Scientist: The target is PTS glucose transporter subunit IIA from Sporomusaceae bacterium SG130: MFGLFSKKSQLLAPLDGSVIAIDQVPDAVFAQKTVGDGAAIADVTGDLVCAPADGSLEMVFHTNHAFVVKTTDELEVLVHIGINTVELKGQGFERLVEPGTAVKAGQPIIRIDRSVILGAGLSLVTPVVITNGALLSSLEAAVGKTVKAGQDMLLSYKQK

The starting nanobody, numbered sequentially along its chain, is: QVQLVESGGGLVRTGGSLRLSCAASGSYVLIDYAKWYRQAPGLQREWIATIRLSGKVSYASSVEGRFTGSRENEETVYLYLNNLEPEDTAVYYCEVLDFYTRKTYWGQGTQVTVSS

In silico complex, binder last:
């Protein structure tokens, strides 16, 4: 498998939907990459938000709308479910896994109630960003693809 | 108004331990990163530790092995000071970056005094 000497690593989509570029997120904090580079899931159709890679669940916001996975190769990946969803104070979010737990790619972490989130007038667009991107030499997003949570590639990357 | 508050300082004997904490008062702050600094009288402010959103901590060499930073959650961080020596006497400060506003805040500091 000599081609594997240049193989890129992958982060899987954490949520069912379509992939958009991070600069298309309707929130400047994410769109300007101030939290990190990555991509987002739009047109969300699923209710389970999954770990994007094997690793450990390092942090879950107390309102359950965002979490950080540290991958086995030491990337710190933030999944932020929806935009302004911190304002729901946990309504519409159910934590399935506690921080400090080892996780596998595709493992459900948070269950969401899309009707609660949409009923509050909030966007389900879900940024997925790498907060320690200085480790990367390349990062490519599957922009324009329709993806299934835990099955389809969202991001491919190489480390320095 | 956001008020960042350090607490947990005090007077302790050489070899003693303290736990400092840092959290917002009055307003809700989600801490992206937190940094701990200290300033002894007549000296420049010294960086001690950085606590990232993930909870990973990096340390200055001057405190490595004796001090431990940690994150309780997205709102509160700690600095555990162990095996304290008189040279650790200083005012200890935290600086935080608010996750959503991207503004940084400093507390007024908490005094740590280590007696022989």
């Amino acid at each position: 498998m000599f081609g594997l000497f240049s193989k890129k690593s992958q982060l899987l989509a954490p949520l069912d939907g379509s992939v958009i570029a991070i600069d298309q997120v309707p929130d400047a904090v994410f769109a300007q990459k101030t939290v990190g580079d990555g991509a987002a899931i739009a047109d969300v159709t699923g209710d389970l938000v999954c770990a994007p890679a094997d690793g450990s669940l390092e942090m879950v916001f107390h309102t359950n709308h965002a979490f950080v996975v540290k991958t086995t190769d030491e990337l710190e990946v933030l999944v932020h479910i929806g935009i302004n969803t911190v304002e729901l104070k946990g309504q519409g979010f159910e934590r399935l896994v506690e921080p400090g737990t080892a996780v596998k790619a595709g493992q459900p972490i948070i269950r969401i109630d899309r009707s609660v989130i949409l009923g509050a007038g909030l966007s389900l667009v879900t940024p997925v960003v790498i907060t320690n991107g200085a480790l990367l030499s390349s990062l490519e997003a599957a922009v324009g693809k329709t993806v299934k949570a835990g099955q389809d590639m969202l991001l491919s990357y190489k480390q320095k | 108004q956001v008020q960042l508050v350090e607490s947990g300082g005090g007077l302790v004997r050489t070899g003693g331990s303290l736990r400092l904490s840092c959290a917002a008062s009055g307003s809700y702050v989600l801490i992206d990163y937190a940094k701990w600094y200290r300033q002894a009288p007549g000296l420049q402010r010294e960086w001690i530790a950085t606590i990232r959103l993930s909870g990973k901590v990096s340390y200055a060499s001057s405190v490595e092995g004796r001090f431990t930073g940690s994150r309780e959650n997205e709102e509160t961080v700690y600095l555990y000071l162990n095996n304290l020596e008189p040279e650790d006497t200083a005012v200890y400060y935290c600086e935080v970056l608010d996750f959503y506003t991207r503004k940084t805040y400093w507390g007024q500091g908490t005094q740590v005094t280590v007696s022989s």

Colleague: All structures and binding effects here are computed predictions, not experimental measurements.

Scientist: What does R52H+L53Y+K56H do in CDR2? The binder's Arg52 forms a salt bridge with target Glu76, Lys56 grazes that glutamate, and Leu53 rests on target Met59, Phe61 and Val68.

Colleague: Computed binding goes down sharply, and no reliable pose emerges. Losing positive charge near Glu76 or crowding the leucine's site could be responsible. The starting design stays.

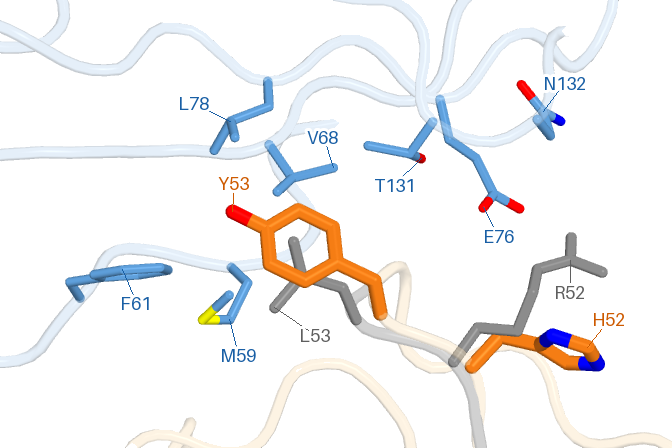
L53Y and R52H overlaid on the earlier pose near target Met59, Phe61, Val68 and Glu76, with old side chains gray, new ones orange and target residues blue. Each close-up shows one of several predicted models, with close polar atoms joined by dashes; a bond that most other predictions lack is treated as absent in the text.

Scientist: And Y28E+F99L? In CDR1, Tyr28 packs against and hydrogen-bonds to target His62. In CDR3, Phe99 contacts target Phe30, Val35, Leu78 and His80.

Colleague: The pair is predicted to boost binding, making this the best design so far. The pose shifts: Glu28 hydrogen-bonds to target His65 and His80 and lies against Phe61 and Val86, while Leu99 meets target Thr131. The binder's Arg52 loses its salt bridge, but its Arg102 gains a bond to the target's Val35 backbone. A carboxylate plausibly suits the histidines, though either substitution could drive the gain.

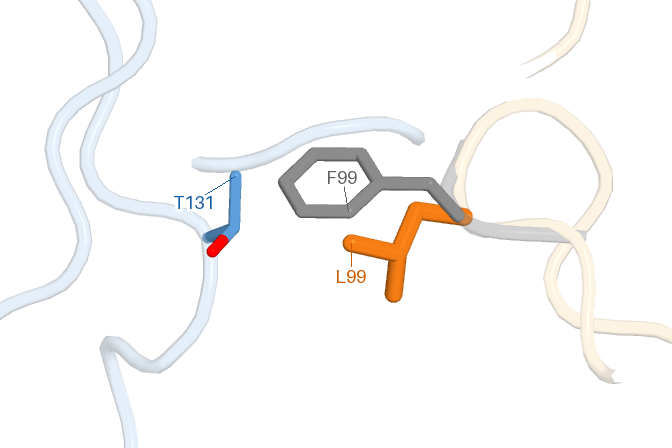
F99L beside target Thr131, with the old binder overlaid on the new pose.

Scientist: From there, what about E28Y+L99I? That replaces the glutamate bonded to the target histidines and the leucine on Thr131.

Colleague: It is predicted to destabilize the complex greatly. The pose moves again, with Tyr28 back on target His62 and Ile99 only brushing the target. Losing the glutamate's bonds probably matters, and isoleucine's branching may also fit poorly.

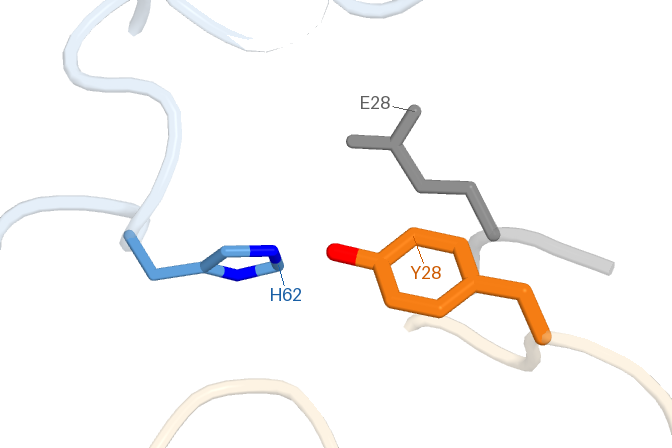
E28Y beside target His62, with the old binder overlaid on the new pose.

Scientist: How does V29Y+S54D fare? The binder's Val29 lightly touches target Phe61, and Ser54 sits at the edge of target Glu58.

Colleague: Predicted binding falls steeply, with no dependable pose. Aspartate might repel Glu58, or tyrosine might be too bulky at 29.

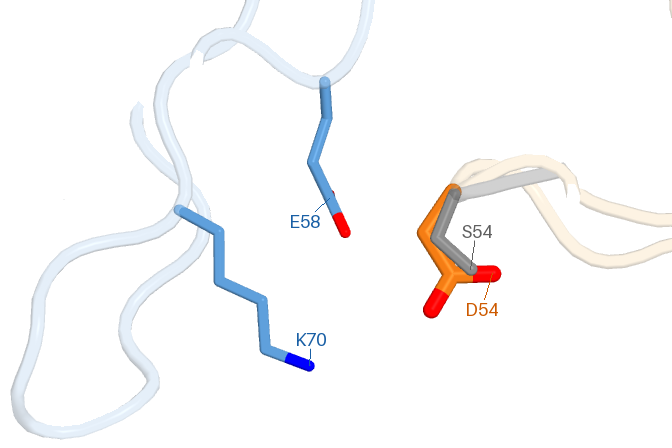
S54D overlaid on the earlier pose near target Glu58 and Lys70.

Scientist: Consider E28D+Y33E+Y100F. Glu28 holds the target histidines, Tyr33 has no lasting target contact, and Tyr100 lies against target Phe30 and Val35.

Colleague: This candidate is predicted to be very harmful, and its placement is uncertain. The shorter aspartate may not reach the histidines, or replacing Tyr33 may disturb the nanobody itself. The three effects can't be separated here.

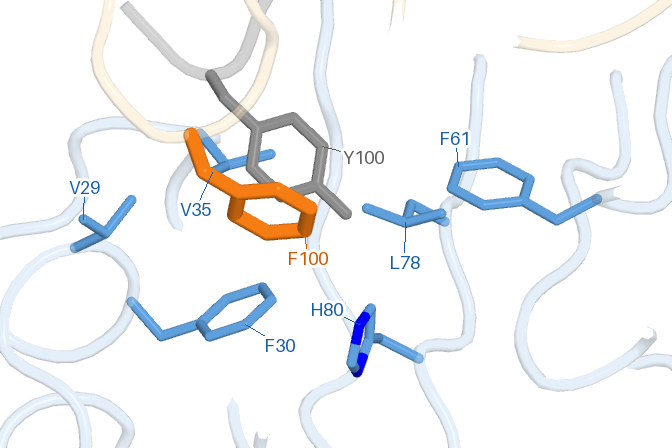
Y100F among target Phe30, Val35, Phe61, Leu78 and His80.

Scientist: What happens with L99K+R102A in CDR3? Leu99 contacts target Thr131, while Arg102 packs against target Thr34 and hydrogen-bonds to the backbone of Thr34, Val35 and Thr131.

Colleague: Computed binding drops a long way, leaving no trustworthy pose. Alanine cannot make arginine's side-chain bonds, and lysine would bring charge into largely nonpolar surroundings. Either could explain it.

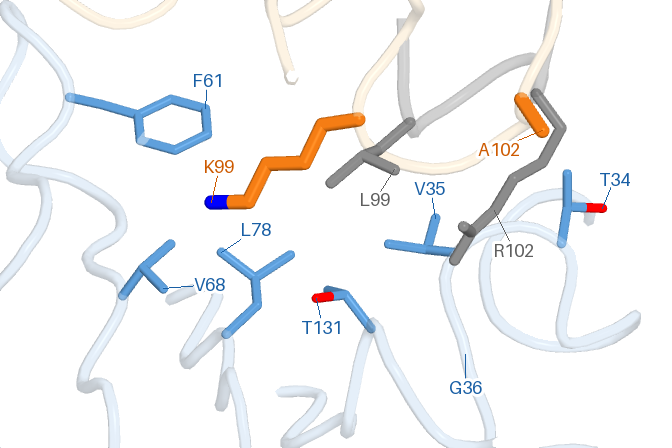
R102A and L99K overlaid on the earlier pose near target Thr34, Val35, Leu78 and Thr131.

Scientist: And L53S+R102Q? Leu53 now just skims target Glu58, Met59, Val68 and Glu76, while Arg102 has those backbone bonds.

Colleague: They are predicted to diminish binding severely, and the binder finds no convincing position. Glutamine can donate hydrogen bonds, but it is shorter and uncharged, so it may not bridge the same backbone groups. Serine also gives up nonpolar surface.

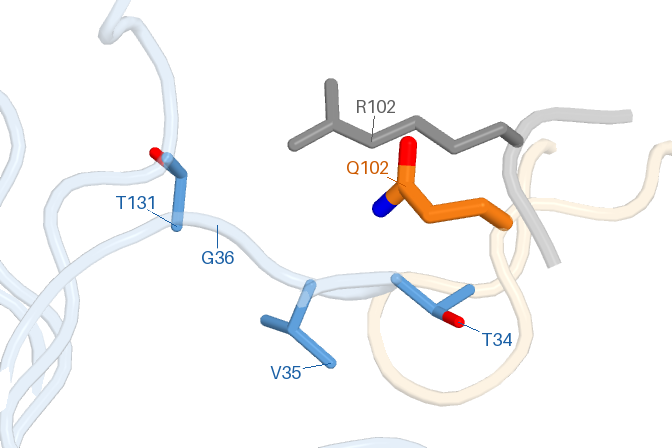
R102Q near target Thr34, Val35, Gly36 and Thr131.

Scientist: What of E28Q+S54H? Glu28 bonds to target His65 and His80, and Ser54 hardly contacts target Glu58.

Colleague: Computed binding goes down by a wide margin. Gln28 keeps the His80 bond but loses His65 and the packing against Phe61 and Val86, while His54 settles against target Glu58 and Lys70. Glutamine is nearly glutamate's shape, which suggests the charge matters, although His54 may share the blame.

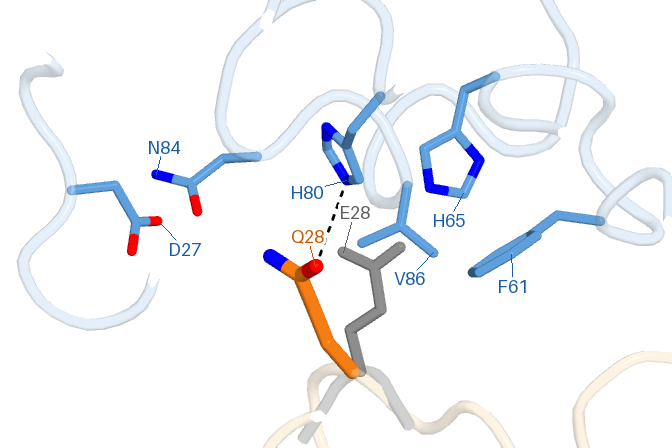
E28Q near target Phe61, His65, His80 and Val86.

Scientist: Take L53Y+T101K+R102I. Leu53 is loosely near target Met59 and Val68, Thr101 grazes target Thr34, and Arg102 bonds to the target backbone.

Colleague: The predicted destabilization is large, with no pose to rely on. Isoleucine's side chain offers no hydrogen bonds, so losing Arg102 is again a suspect, alongside the added bulk at 53 and charge at 101.

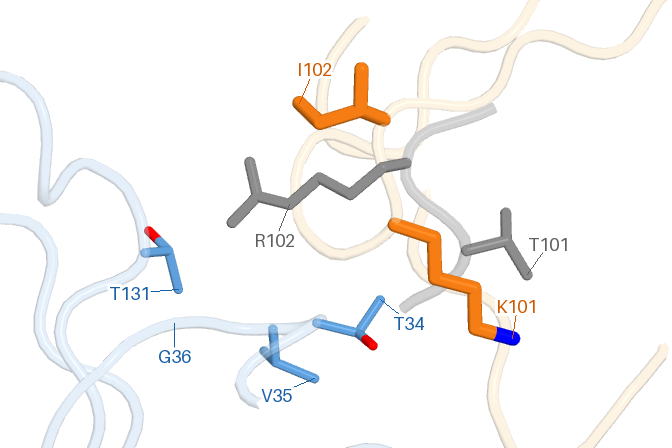
R102I and T101K overlaid on the earlier pose near target Thr34, Val35 and Thr131.

Scientist: How about V29I+R52S+Y100F? Val29 brushes target Phe61, Arg52 no longer has a steady partner, and Tyr100 rests on target Phe30 and Val35.

Colleague: Computed binding goes up, and this becomes the best design so far. Phe100 keeps those contacts and adds target Phe61 and Leu78, while Ile29 and Ser52 engage the target no more than their predecessors. Shedding the hydroxyl probably lets the ring sit better in this hydrophobic patch, though that isn't isolated. Y100F also appeared with E28D+Y33E, so that earlier loss more likely came from its companions.

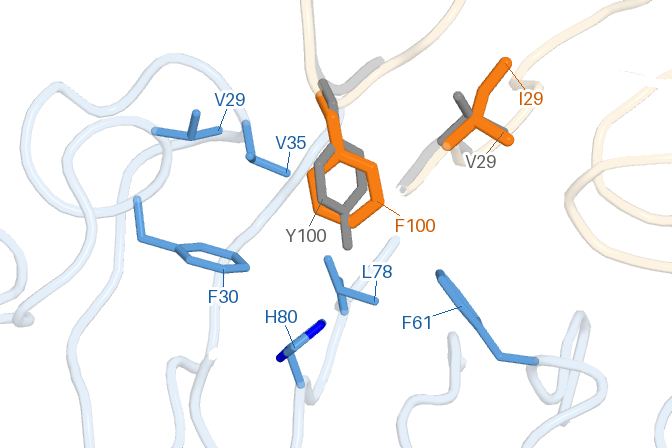
Y100F and V29I near target Phe30, Val35, Phe61 and Leu78.

Scientist: On that design, what does L53G+S54R do? Leu53 still skims target Met59 and Val68, and Ser54 now packs against target Glu58.

Colleague: It is predicted to diminish binding heavily, with no credible pose. Arginine might seem a match for Glu58, but it is large and target Lys70 is nearby. Glycine also removes the leucine's side chain and may loosen CDR2.

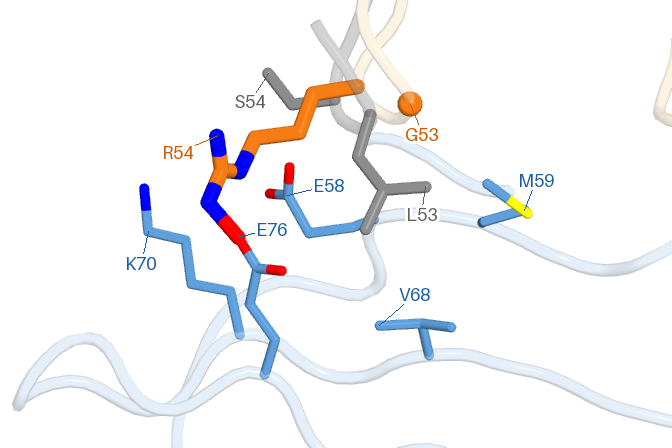
L53G and S54R near target Glu58, Met59, Val68, Lys70 and Glu76.

Scientist: And D32H+D98L? In CDR1, Asp32 sits close to the like-charged target Glu76. In CDR3, Asp98 makes no consistent target contact.

Colleague: These substitutions are predicted to stabilize the complex, and both carry forward into the best design so far. His32 hydrogen-bonds to Glu76. The binder's Leu30 gains packing on target Met59, and its Leu53 on Met59 and Val68, while Ser54 loses its packing on Glu58. Turning repulsion into a hydrogen bond is the likely benefit. Leu98 has no steady target partner, so contacts don't reveal its share.

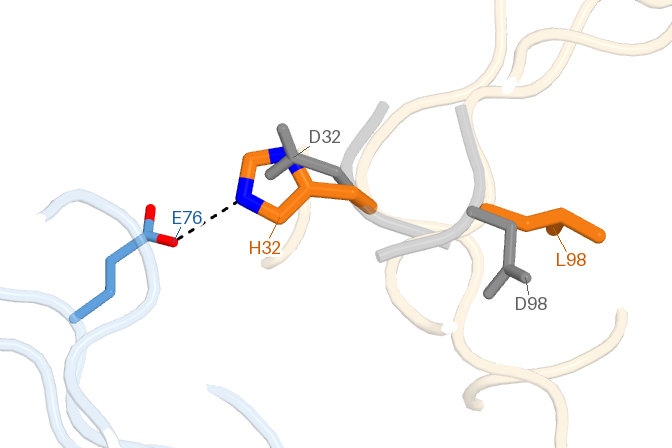
D32H and D98L, shown with target Glu76.

Scientist: What follows from S27I+E28I? Ser27 lightly touches target Val86, and Glu28 bonds to target His65 and His80 while packing against Phe61, His80 and Val86.

Colleague: The pair is predicted to be harmful. Ile27 still only grazes Val86, and Ile28 gives up the glutamate's contacts for a faint touch on target Asp27. Nonpolar bulk apparently can't replace the histidine bonds.

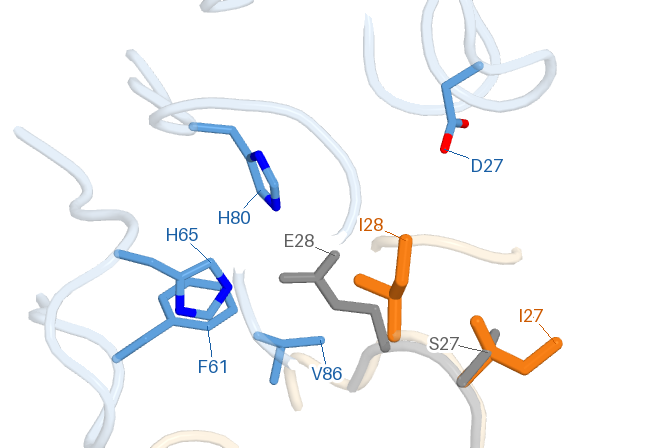
E28I and S27I near target Asp27, His65, His80 and Val86.

Scientist: What about I29L+L99F? Ile29 brushes target Phe61, and Leu99 lies against target Val35 and Thr131.

Colleague: Computed binding goes down substantially. Leu29 still only brushes Phe61, while Phe99 adds packing on target Val68 and Leu78. However, the binder's framework residues Arg71 and Asn73 lose their packing on target Met59 and His62, and Arg102 loses its bond to the Thr34 backbone. The larger ring may gain local contact by nudging the rest out of place, though Leu29 could contribute.

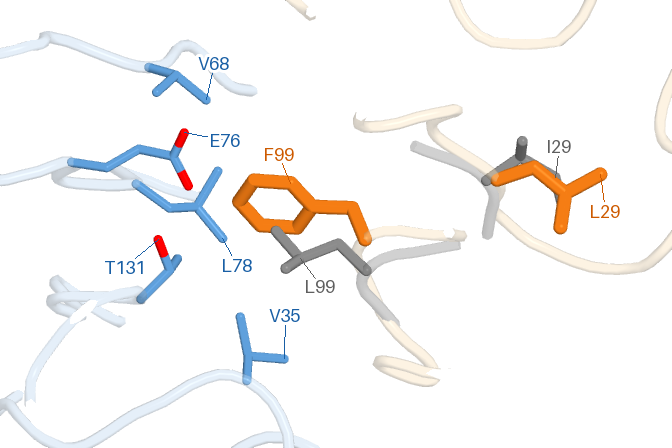
L99F and I29L near target Val35, Val68, Leu78 and Thr131.

Scientist: And E28S+S54H+R102M? Glu28 holds the target histidines, Ser54 is just within reach of target Glu58, and Arg102 bonds to the target backbone.

Colleague: Together they are predicted to destabilize the complex severely. Ser28 has no stable contact, His54 packs against Glu58, and Met102 keeps the packing on target Thr34 without the backbone bonds. Losing polar anchors on both CDR1 and CDR3 is the likely cause.

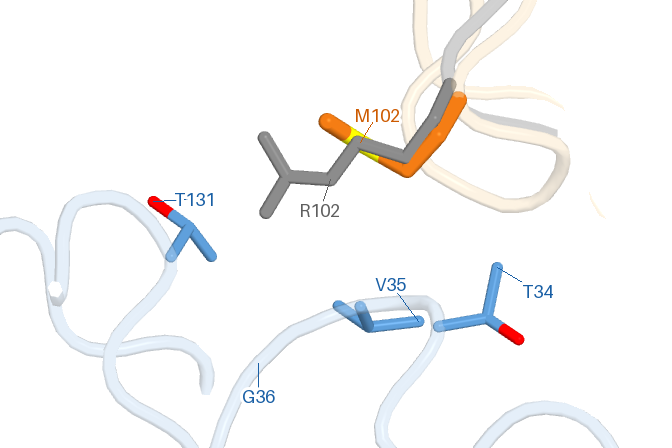
R102M near target Thr34, Val35, Gly36 and Thr131.

Scientist: Which design is best overall?

Colleague: The one carrying Y28E+V29I+D32H+R52S+D98L+F99L+Y100F. Its predicted binding is far better than the starting design's, and its interface is modelled with confidence: QVQLVESGGGLVRTGGSLRLSCAASGSEILIHYAKWYRQAPGLQREWIATISLSGKVSYASSVEGRFTGSRENEETVYLYLNNLEPEDTAVYYCEVLLLFTRKTYWGQGTQVTVSS

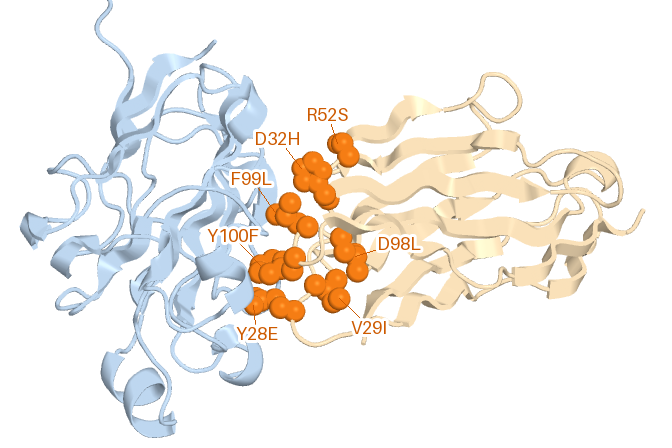
The whole final complex, with the target pale blue, the binder pale orange and side chains that differ from the start as orange spheres.

Scientist: So what does this target want from a binder?

Colleague: The predictions favor polar anchors around a hydrophobic patch. On the binder, that means glutamate at 28 for target His65 and His80, arginine at 102 for the backbone of target Thr34, Val35 and Thr131, and a hydrogen-bonding histidine at 32 for target Glu76.

They also favor phenylalanine at 100 against target Phe30, Val35, Phe61 and His80, with the more modest leucine at 99. The binder's Leu30 and Leu53 cover target Met59 and, between them, Phe61 and Val68. Its framework helps too: Arg71 and Asn73 contact target Met59 and His62, respectively, and Glu74 hydrogen-bonds to His62.

The predictions argue against placing an acid beside target Glu76, enlarging position 99, or replacing Glu28, Leu53 or Arg102, even with similar residues. Every candidate altering Ser54 also loses predicted binding. Because substitutions always come in groups, these preferences are inferences from recurring patterns.